Student: The target is an Hpt domain-containing protein from Coprobacillaceae.

Target sequence: MNLKEAYQQFGGDYQGVMTRLQNEEMITRLAKKFIDDESYQSLKENLEKNNIDEAFRFVHTLKGICSNFGFNDLYESSCLLTEELRNRQTEHVEEYFKKITNDYEKVIQALKQLD

Starting nanobody, numbered sequentially: QVQLQESGGGLVQAGGSLRLSCAASGRLDDDGTMGWFRQAPGKEREFVAAILLPNGSKNYADSVKGRFTISRDNAKNTVYLQMNSLKPEDTAVYYCAAIVLGEGLRLEDYWGQGTQVTVSS

A model of the two together, with the target as the first chain:
């Protein structure tokens, strides 16, 4: 699977990331580091512990990474939870985290299949 | 912090050549790119060329392919732009840029002050 196909699969902005970085090899090298990034797992653990301040910190970090690499679907789902936790609300946390999990798994699967 | 310093700009006749240099000081991680952008009066800044720091892979804007060559001196942490067959439309301020990966997968952009290249007809 090539880089453009991977971005289509996980709902990413291939054109945006190409405009910024101008080099597919660089994008591939840097985006693959996300496979080992701990923000998603840390978010999950802190939500399970009801530690809202730390959960906010990790989802905000995850959102920033998604913005940098054009992971648009995951960025949008991360935004939803970021704003919920920014206001210390928990009514939609389960729903929004489920969206993040789905989008995150799409990104990870596609990045692992890059040539 | 990374600081970038360009040199080598100037005035040249159409068809001539110039070589730009960009020296990087400070910490520059191996995950990133260095390169050149340019901005002509009244136009948006545009990509010219870049070199991928870990392996030297190169990329060029279509408008300069075959005329410009980017290269790196690994010993001096310096990137060069050899500009051949210059045209009046190459007239611009040329900026050195580095885009590197910082902590937490944060991309960091660094820019030089710019060097003027003027190509007379």
């Amino acid at each position: 699977m090539n880089l453009k196909e991977a971005y289509q699969q996980f709902g990413g902005d291939y054109q945006g990331v190409m405009t910024r970085l101008q080099n597919e090899e660089m994008i591939t090298r840097l985006a693959k580091k996300f496979i080992d990034d701990e923000s998603y797992q840390s978010l999950k653990e802190n939500l399970e512990k009801n530690n809202i301040d730390e959960a906010f910190r990790f989802v905000h970090t995850l959102k920033g990474i998604c913005s940098n690499f054009g992971f648009n679907d995951l960025y949008e789902s991360s935004c939803l939870l970021t704003e919920e936790l920014r206001n210390r609300q928990t009514e939609h946390v389960e729903e929004y985290f489920k969206k993040i999990t789905n989008d995150y798994e799409k990104v990870i699967q596609a990045l692992k299949q890059l040539d | 912090q990374v600081q970038l310093q360009e040199s080598g700009g100037g005035l040249v006749q159409a068809g001539g050549s110039l070589r730009l240099s960009c020296a990087a000081s400070g910490r520059l991680d191996d995950d990133g790119t260095m390169g050149w952008f340019r901005q002509a009066p009244g136009k948006e800044r545009e990509f010219v060329a870049a070199i991928l720091l870990p392996n030297g892979s190169k990329n060029y804007a279509d408008s300069v392919k075959g005329r410009f060559t980017i290269s790196r001196d690994n010993a001096k942490n310096t990137v060069y732009l050899q500009m051949n067959s210059l045209k009046p439309e190459d007239t611009a301020v040329y900026y050195c840029a580095a885009i590197v990966l910082g902590e937490g997968l944060r991309l960091e952009d660094y820019w030089g002050q710019g060097t003027q290249v003027t190509v007379s007809s």

Tutor: All structures and effects on binding here are computed estimates, untested by experiment.

Student: What happens in the first round, with T33R and S57N in the binder?

Tutor: The pair is far superior by the score and becomes the baseline. In CDR1, R33 keeps threonine's packing against target M26 and adds a hydrogen bond to the target's R20 backbone, plausibly through its longer reach. In CDR2, N57 hydrogen-bonds to target E25, as serine does. Elsewhere, binder L52 and N59 gain contacts with target N23, though some CDR3 contacts lapse. Neither substitution can be credited alone.

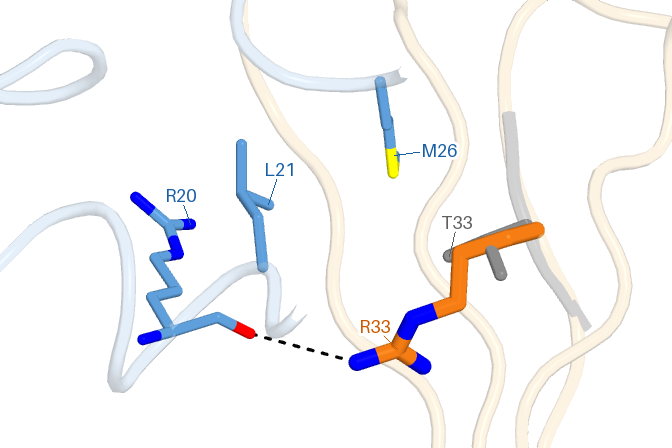
T33R beside target R20, L21 and M26, with the old side chain gray, the new one orange and target residues blue. The close-ups each come from a single predicted structure, whose polar contacts are dashed; the text goes by what most predictions agree on, which may be fewer bonds.

Student: What about I99V in CDR3?

Tutor: It is computed to be neutral, so the baseline stays. The shorter valine still rests against target L21 and M26 but no longer reaches R20, suggesting that this contact is dispensable.

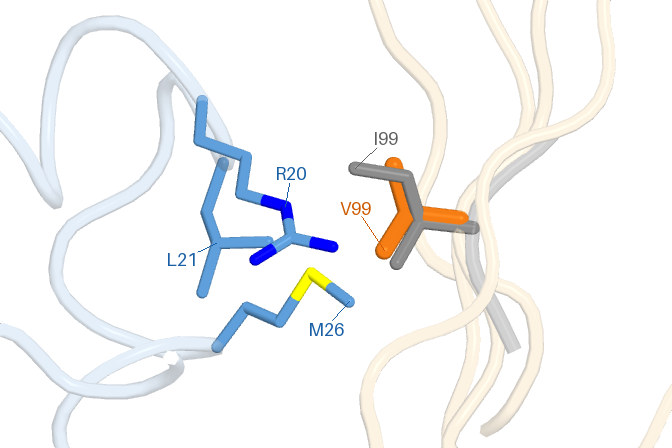
I99V beside target R20, L21 and M26.

Student: And L52E with L105I?

Tutor: They are expected to reduce affinity sharply. In the baseline, L52 lies against target N23, E25 and M26, and CDR3's L105 against target K33, F34, D37 and I65. The variant cannot be placed reliably, so repulsion from E25 or a poor isoleucine fit is only conjecture.

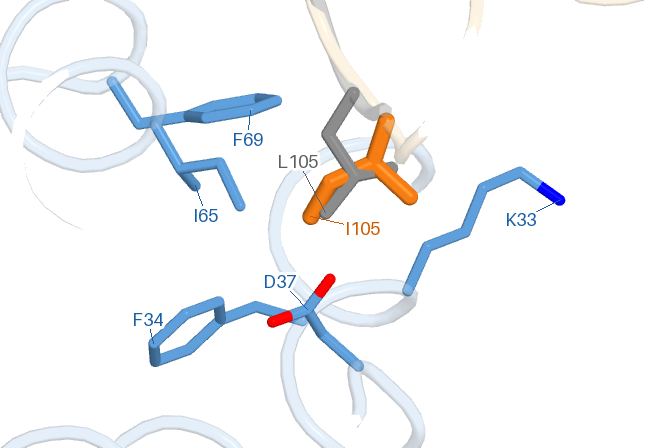
L105I with target K33, F34, D37, I65 and F69.

Student: How does P54I fare?

Tutor: It is computed to be favorable and joins the baseline. Both side chains at this CDR2 position lean on target R29. Isoleucine may cover the arginine's hydrocarbon stem better or relax the loop, but the contacts do not settle why it helps.

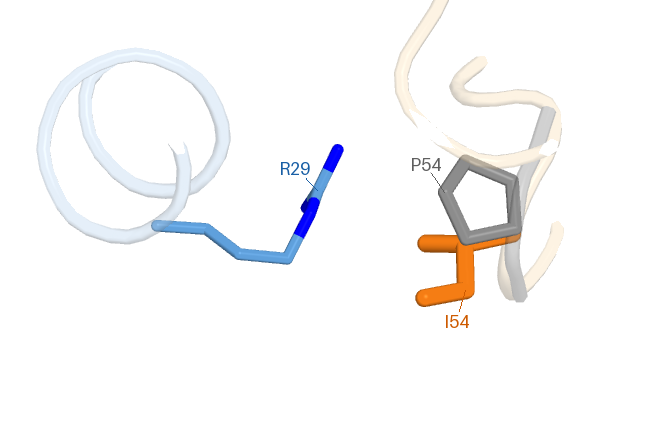
P54I next to target R29.

Student: What do D31S and L52Y do?

Tutor: The result is far inferior by the score. In CDR1, serine gives up aspartate's salt bridges to target R29 and K33. Y52 hydrogen-bonds to the target backbone at L21 and Q22 but leaves E25, and binder N59 loses its bond to target N23. New hydrogen bonds need not mean a net gain, and either substitution could be responsible.

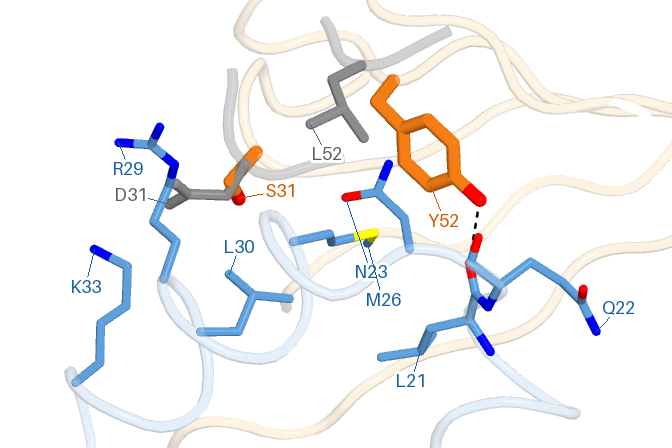
L52Y and D31S with target L21, Q22, N23, M26, R29, L30 and K33.

Student: And L107A with D109E?

Tutor: This CDR3 pair is computed to be strongly unfavorable, with no dependable bound structure. Baseline L107 nestles against target R20, L21, N68 and F69, while D109 forms a salt bridge with R20. Alanine probably leaves a gap, and the longer glutamate may misplace the charge.

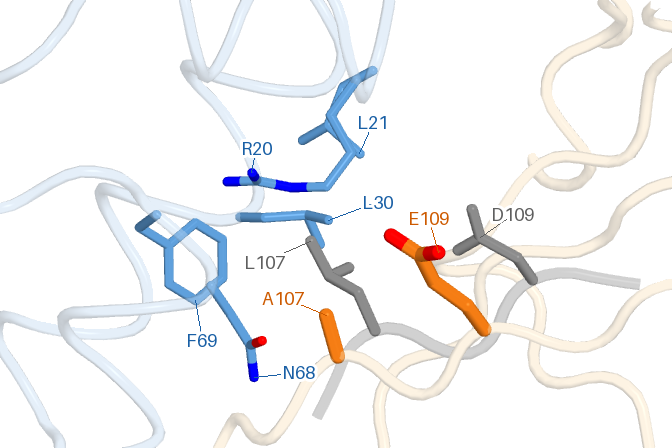
L107A and D109E near target R20, L21, L30, N68 and F69.

Student: What comes of G32Y and L105N?

Tutor: A large reduction in affinity is expected. Baseline G32 only grazes target M26, and the variant's placement is uncertain. Tyrosine might crowd CDR1, while polar asparagine may suit target F34 and I65 poorly.

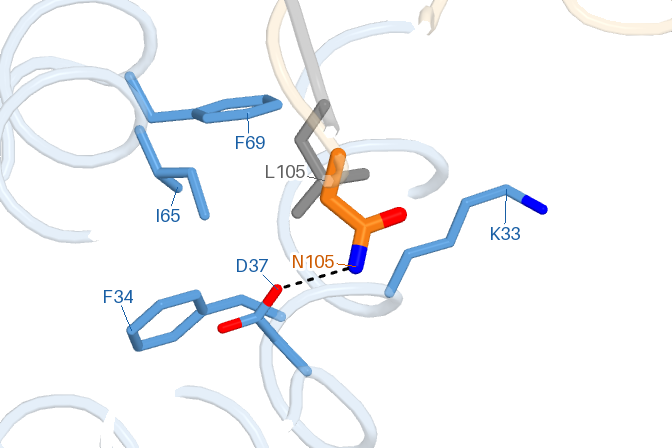
L105N with target K33, F34, D37, I65 and F69.

Student: How about I99H and E108Q?

Tutor: By the score, they are far inferior. H99 keeps target L21 but loses R20 and M26, while binder position 108 has no lasting contact either way. Since valine keeps M26 and is tolerated, position 99 may need an aliphatic side chain, though E108Q could contribute.

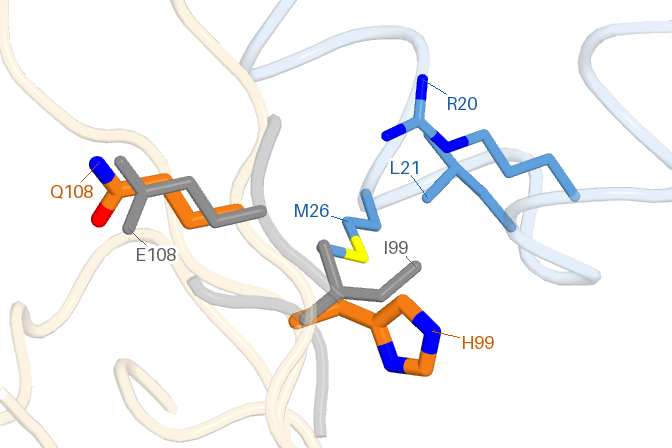
I99H and E108Q with target R20, L21 and M26.

Student: What about R33Q with L52V?

Tutor: They are computed to be unfavorable. Q33 bonds to the target backbone at L21 instead of R20, and the small V52 merely brushes the surface. Binder I54, N57 and N59 also lose contacts, suggesting that CDR2 sits less snugly.

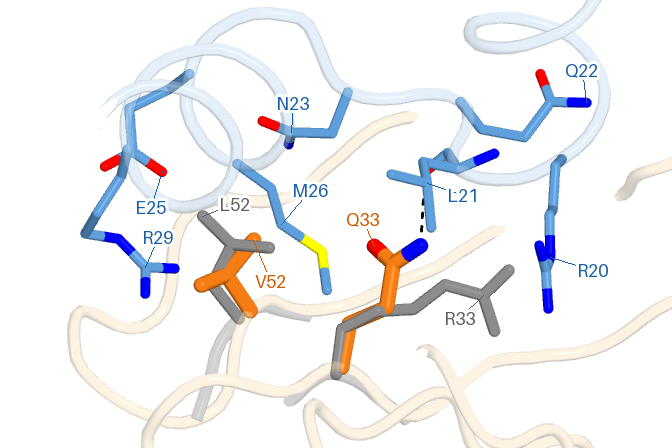
R33Q and L52V with target R20, L21, Q22, N23, E25, M26 and R29.

Student: And L101I with E108H?

Tutor: That pair is expected to reduce affinity. Binder residue 101, in CDR3, shifts its packing from target K33 to L30, while 108 still has no steady partner. Either that shift or the lost negative charge might matter.

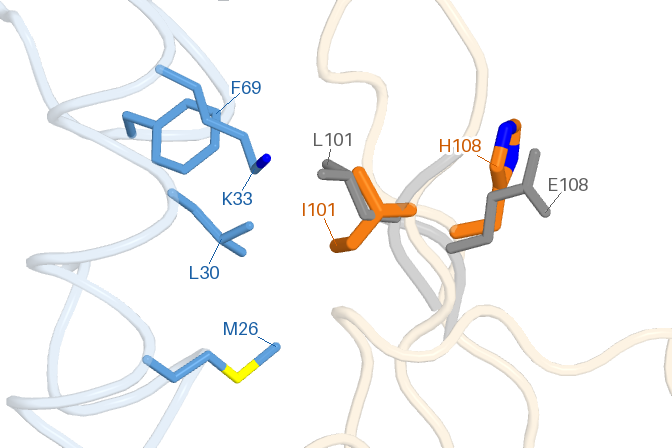
L101I and E108H with target M26, L30, K33 and F69.

Student: What does D31N do alone?

Tutor: It is about level by the score, so D31 stays. Asparagine keeps the packing against target L30 without the salt bridges to R29 and K33. Those bridges apparently add little net benefit, so their loss alone is unlikely to explain the round with D31S and L52Y.

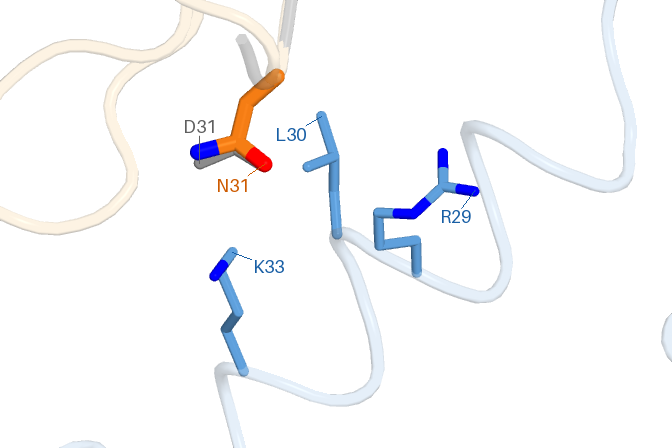
D31N beside target R29, L30 and K33.

Student: How do I54L and L107F compare?

Tutor: They are inferior by the score. L54 still meets target R29. F107 keeps leucine's packing partners, but its backbone hydrogen bond to target R20 disappears. Binder I99 also loses target M26, although L105 gains a backbone bond to target N68. The ring may displace CDR3, but its effect is not isolated.

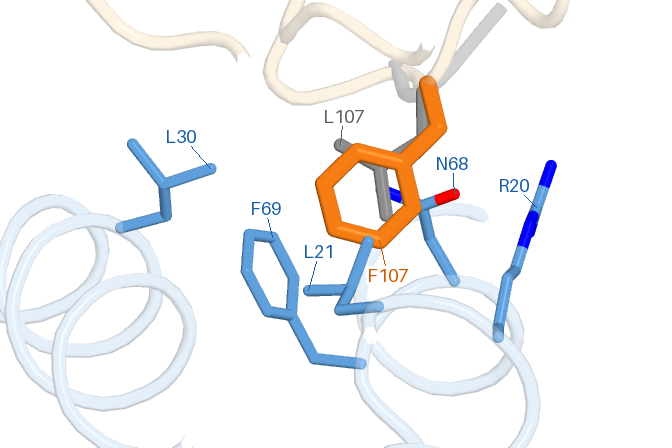
L107F among target R20, L21, L30, N68 and F69.

Student: And D31F with L52I?

Tutor: These are computed to be highly unfavorable. F31 replaces the salt bridges to target R29 and K33 with packing, and I52 loses target E25. Given the tolerance of D31N, aromatic bulk at 31 or altered branching at 52 is a likelier cause than lost charge.

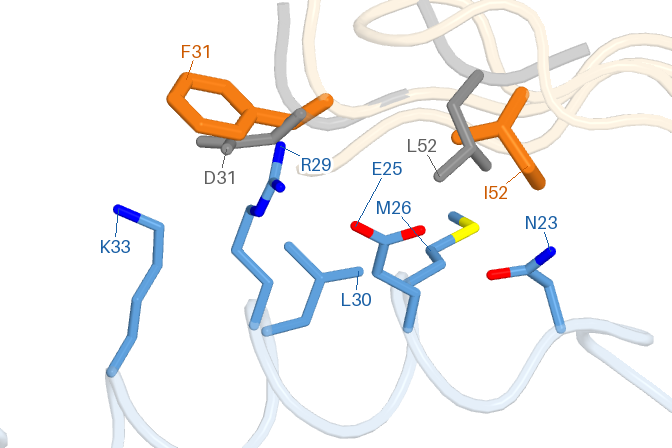
D31F and L52I with target N23, E25, M26, R29, L30 and K33.

Student: What about G102L and E103P?

Tutor: They are expected to enhance affinity, and both enter the baseline. Neither CDR3 position steadily touches the target before or after, so contacts do not explain the gain. Replacing flexible glycine and adding proline may stiffen the loop in a useful shape.

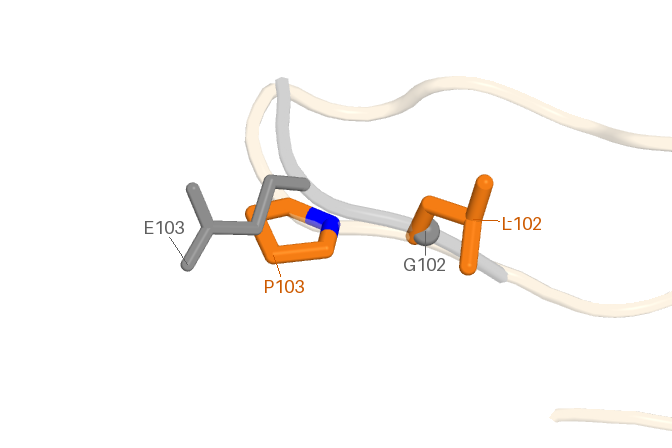
G102L and E103P, with no target residue close enough to draw.

Student: What does I99V do on this baseline?

Tutor: Predicted affinity is essentially unchanged, and I99 stays. Valine again gives up target R20 while holding L21 and M26, which appear to be the more important partners.

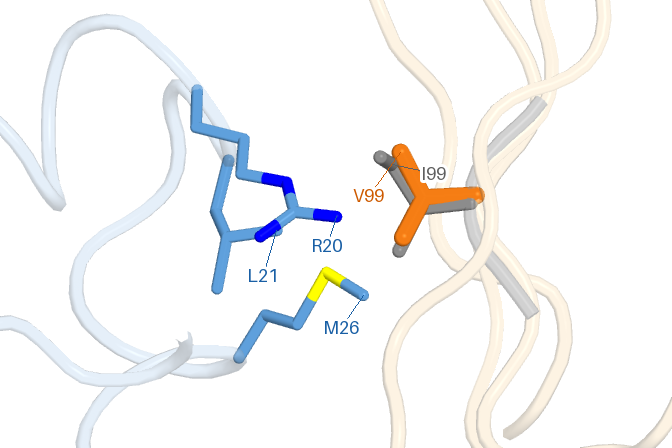
I99V near target R20, L21 and M26.

Student: And D31S with L105F?

Tutor: The variant is far inferior by the score. S31 loses the salt bridges and only skims target M26, R29 and L30, while F105 trades target D37 for F69. Weaker packing at 31 or an oversized ring at 105 could account for it.

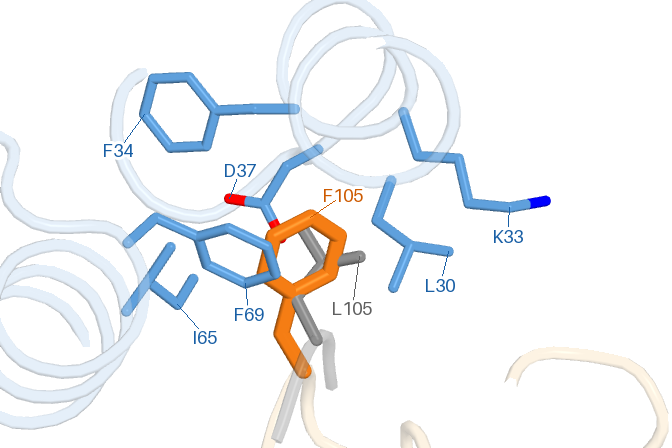
L105F with target L30, K33, F34, D37, I65 and F69.

Student: How do L53M and N55S fare?

Tutor: This CDR2 pair is computed to be unfavorable. Position 53 has no stable target contact either way, and S55 preserves the hydrogen bond to target E25. Binder N57 gains contacts while I54 loses target R29, so a shifted loop is one possible explanation.

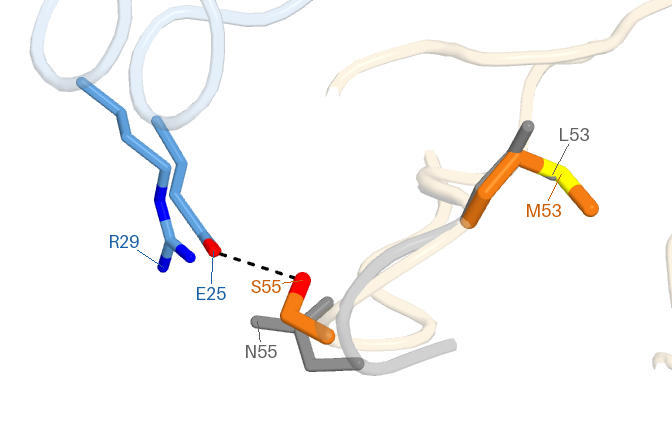
N55S and L53M with target E25 and R29.

Student: What about N55L with L105G?

Tutor: They are expected to reduce affinity greatly, and no trustworthy binding arrangement emerges. Leucine's side chain cannot reproduce N55's hydrogen bond to target E25, and glycine has none to lay against target F34 and I65. Either loss could matter.

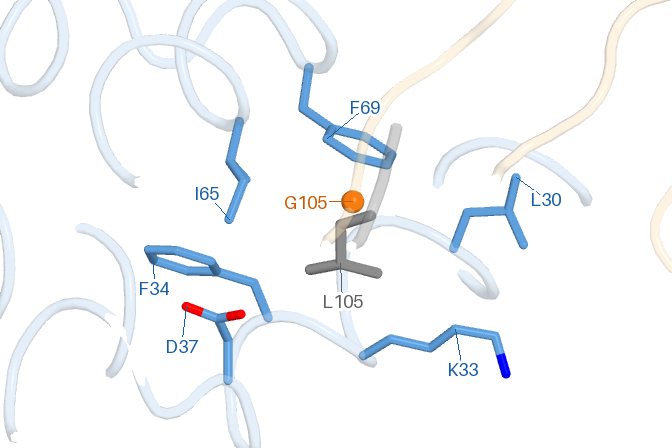
L105G, laid onto the earlier design's pose, with target L30, K33, F34, D37, I65 and F69.

Student: Which design is best overall?

Tutor: The one carrying T33R, P54I, S57N, G102L and E103P. It is far superior to the start by the score, with a confidently modeled interface.

Final sequence: QVQLQESGGGLVQAGGSLRLSCAASGRLDDDGRMGWFRQAPGKEREFVAAILLINGNKNYADSVKGRFTISRDNAKNTVYLQMNSLKPEDTAVYYCAAIVLLPGLRLEDYWGQGTQVTVSS

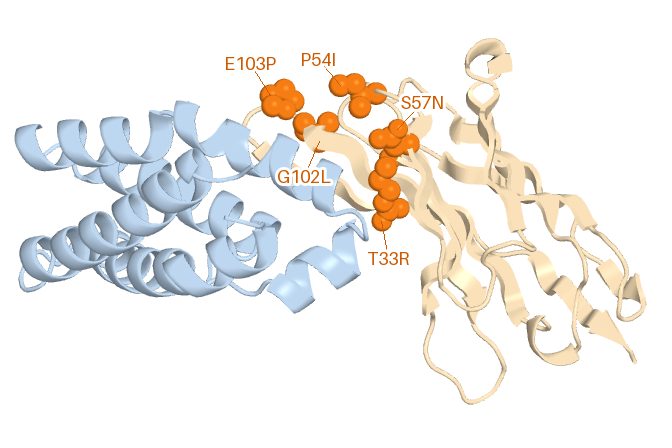
The final complex, with the target pale blue, the binder pale orange and side chains that differ from the start as orange spheres.

Student: So what does this target want from a binder?

Tutor: The predictions favor aliphatic packing bordered by hydrogen bonds. In CDR3, that means leucine at 105 against target F34 and I65, leucine at 107 against target L21 and F69, and isoleucine or valine at 99 against target L21 and M26. The best design also keeps L101 against target K33 and D109 paired with target R20, with L102 and P103 perhaps shaping the loop.

In CDR1, they favor arginine at 33 reaching the target backbone, and aspartate or asparagine at 31. In CDR2, they favor leucine at 52 against target M26, isoleucine at 54 against target R29, and asparagines bonding to target N23 and E25. Framework F37 and F47 rest against target Q22.

They argue against replacing binder L52, L105 or L107, even with other hydrophobic residues, and against histidine at 99 or serine or phenylalanine at 31. All those warnings come from paired substitutions, so each residue's share of the predicted loss remains uncertain.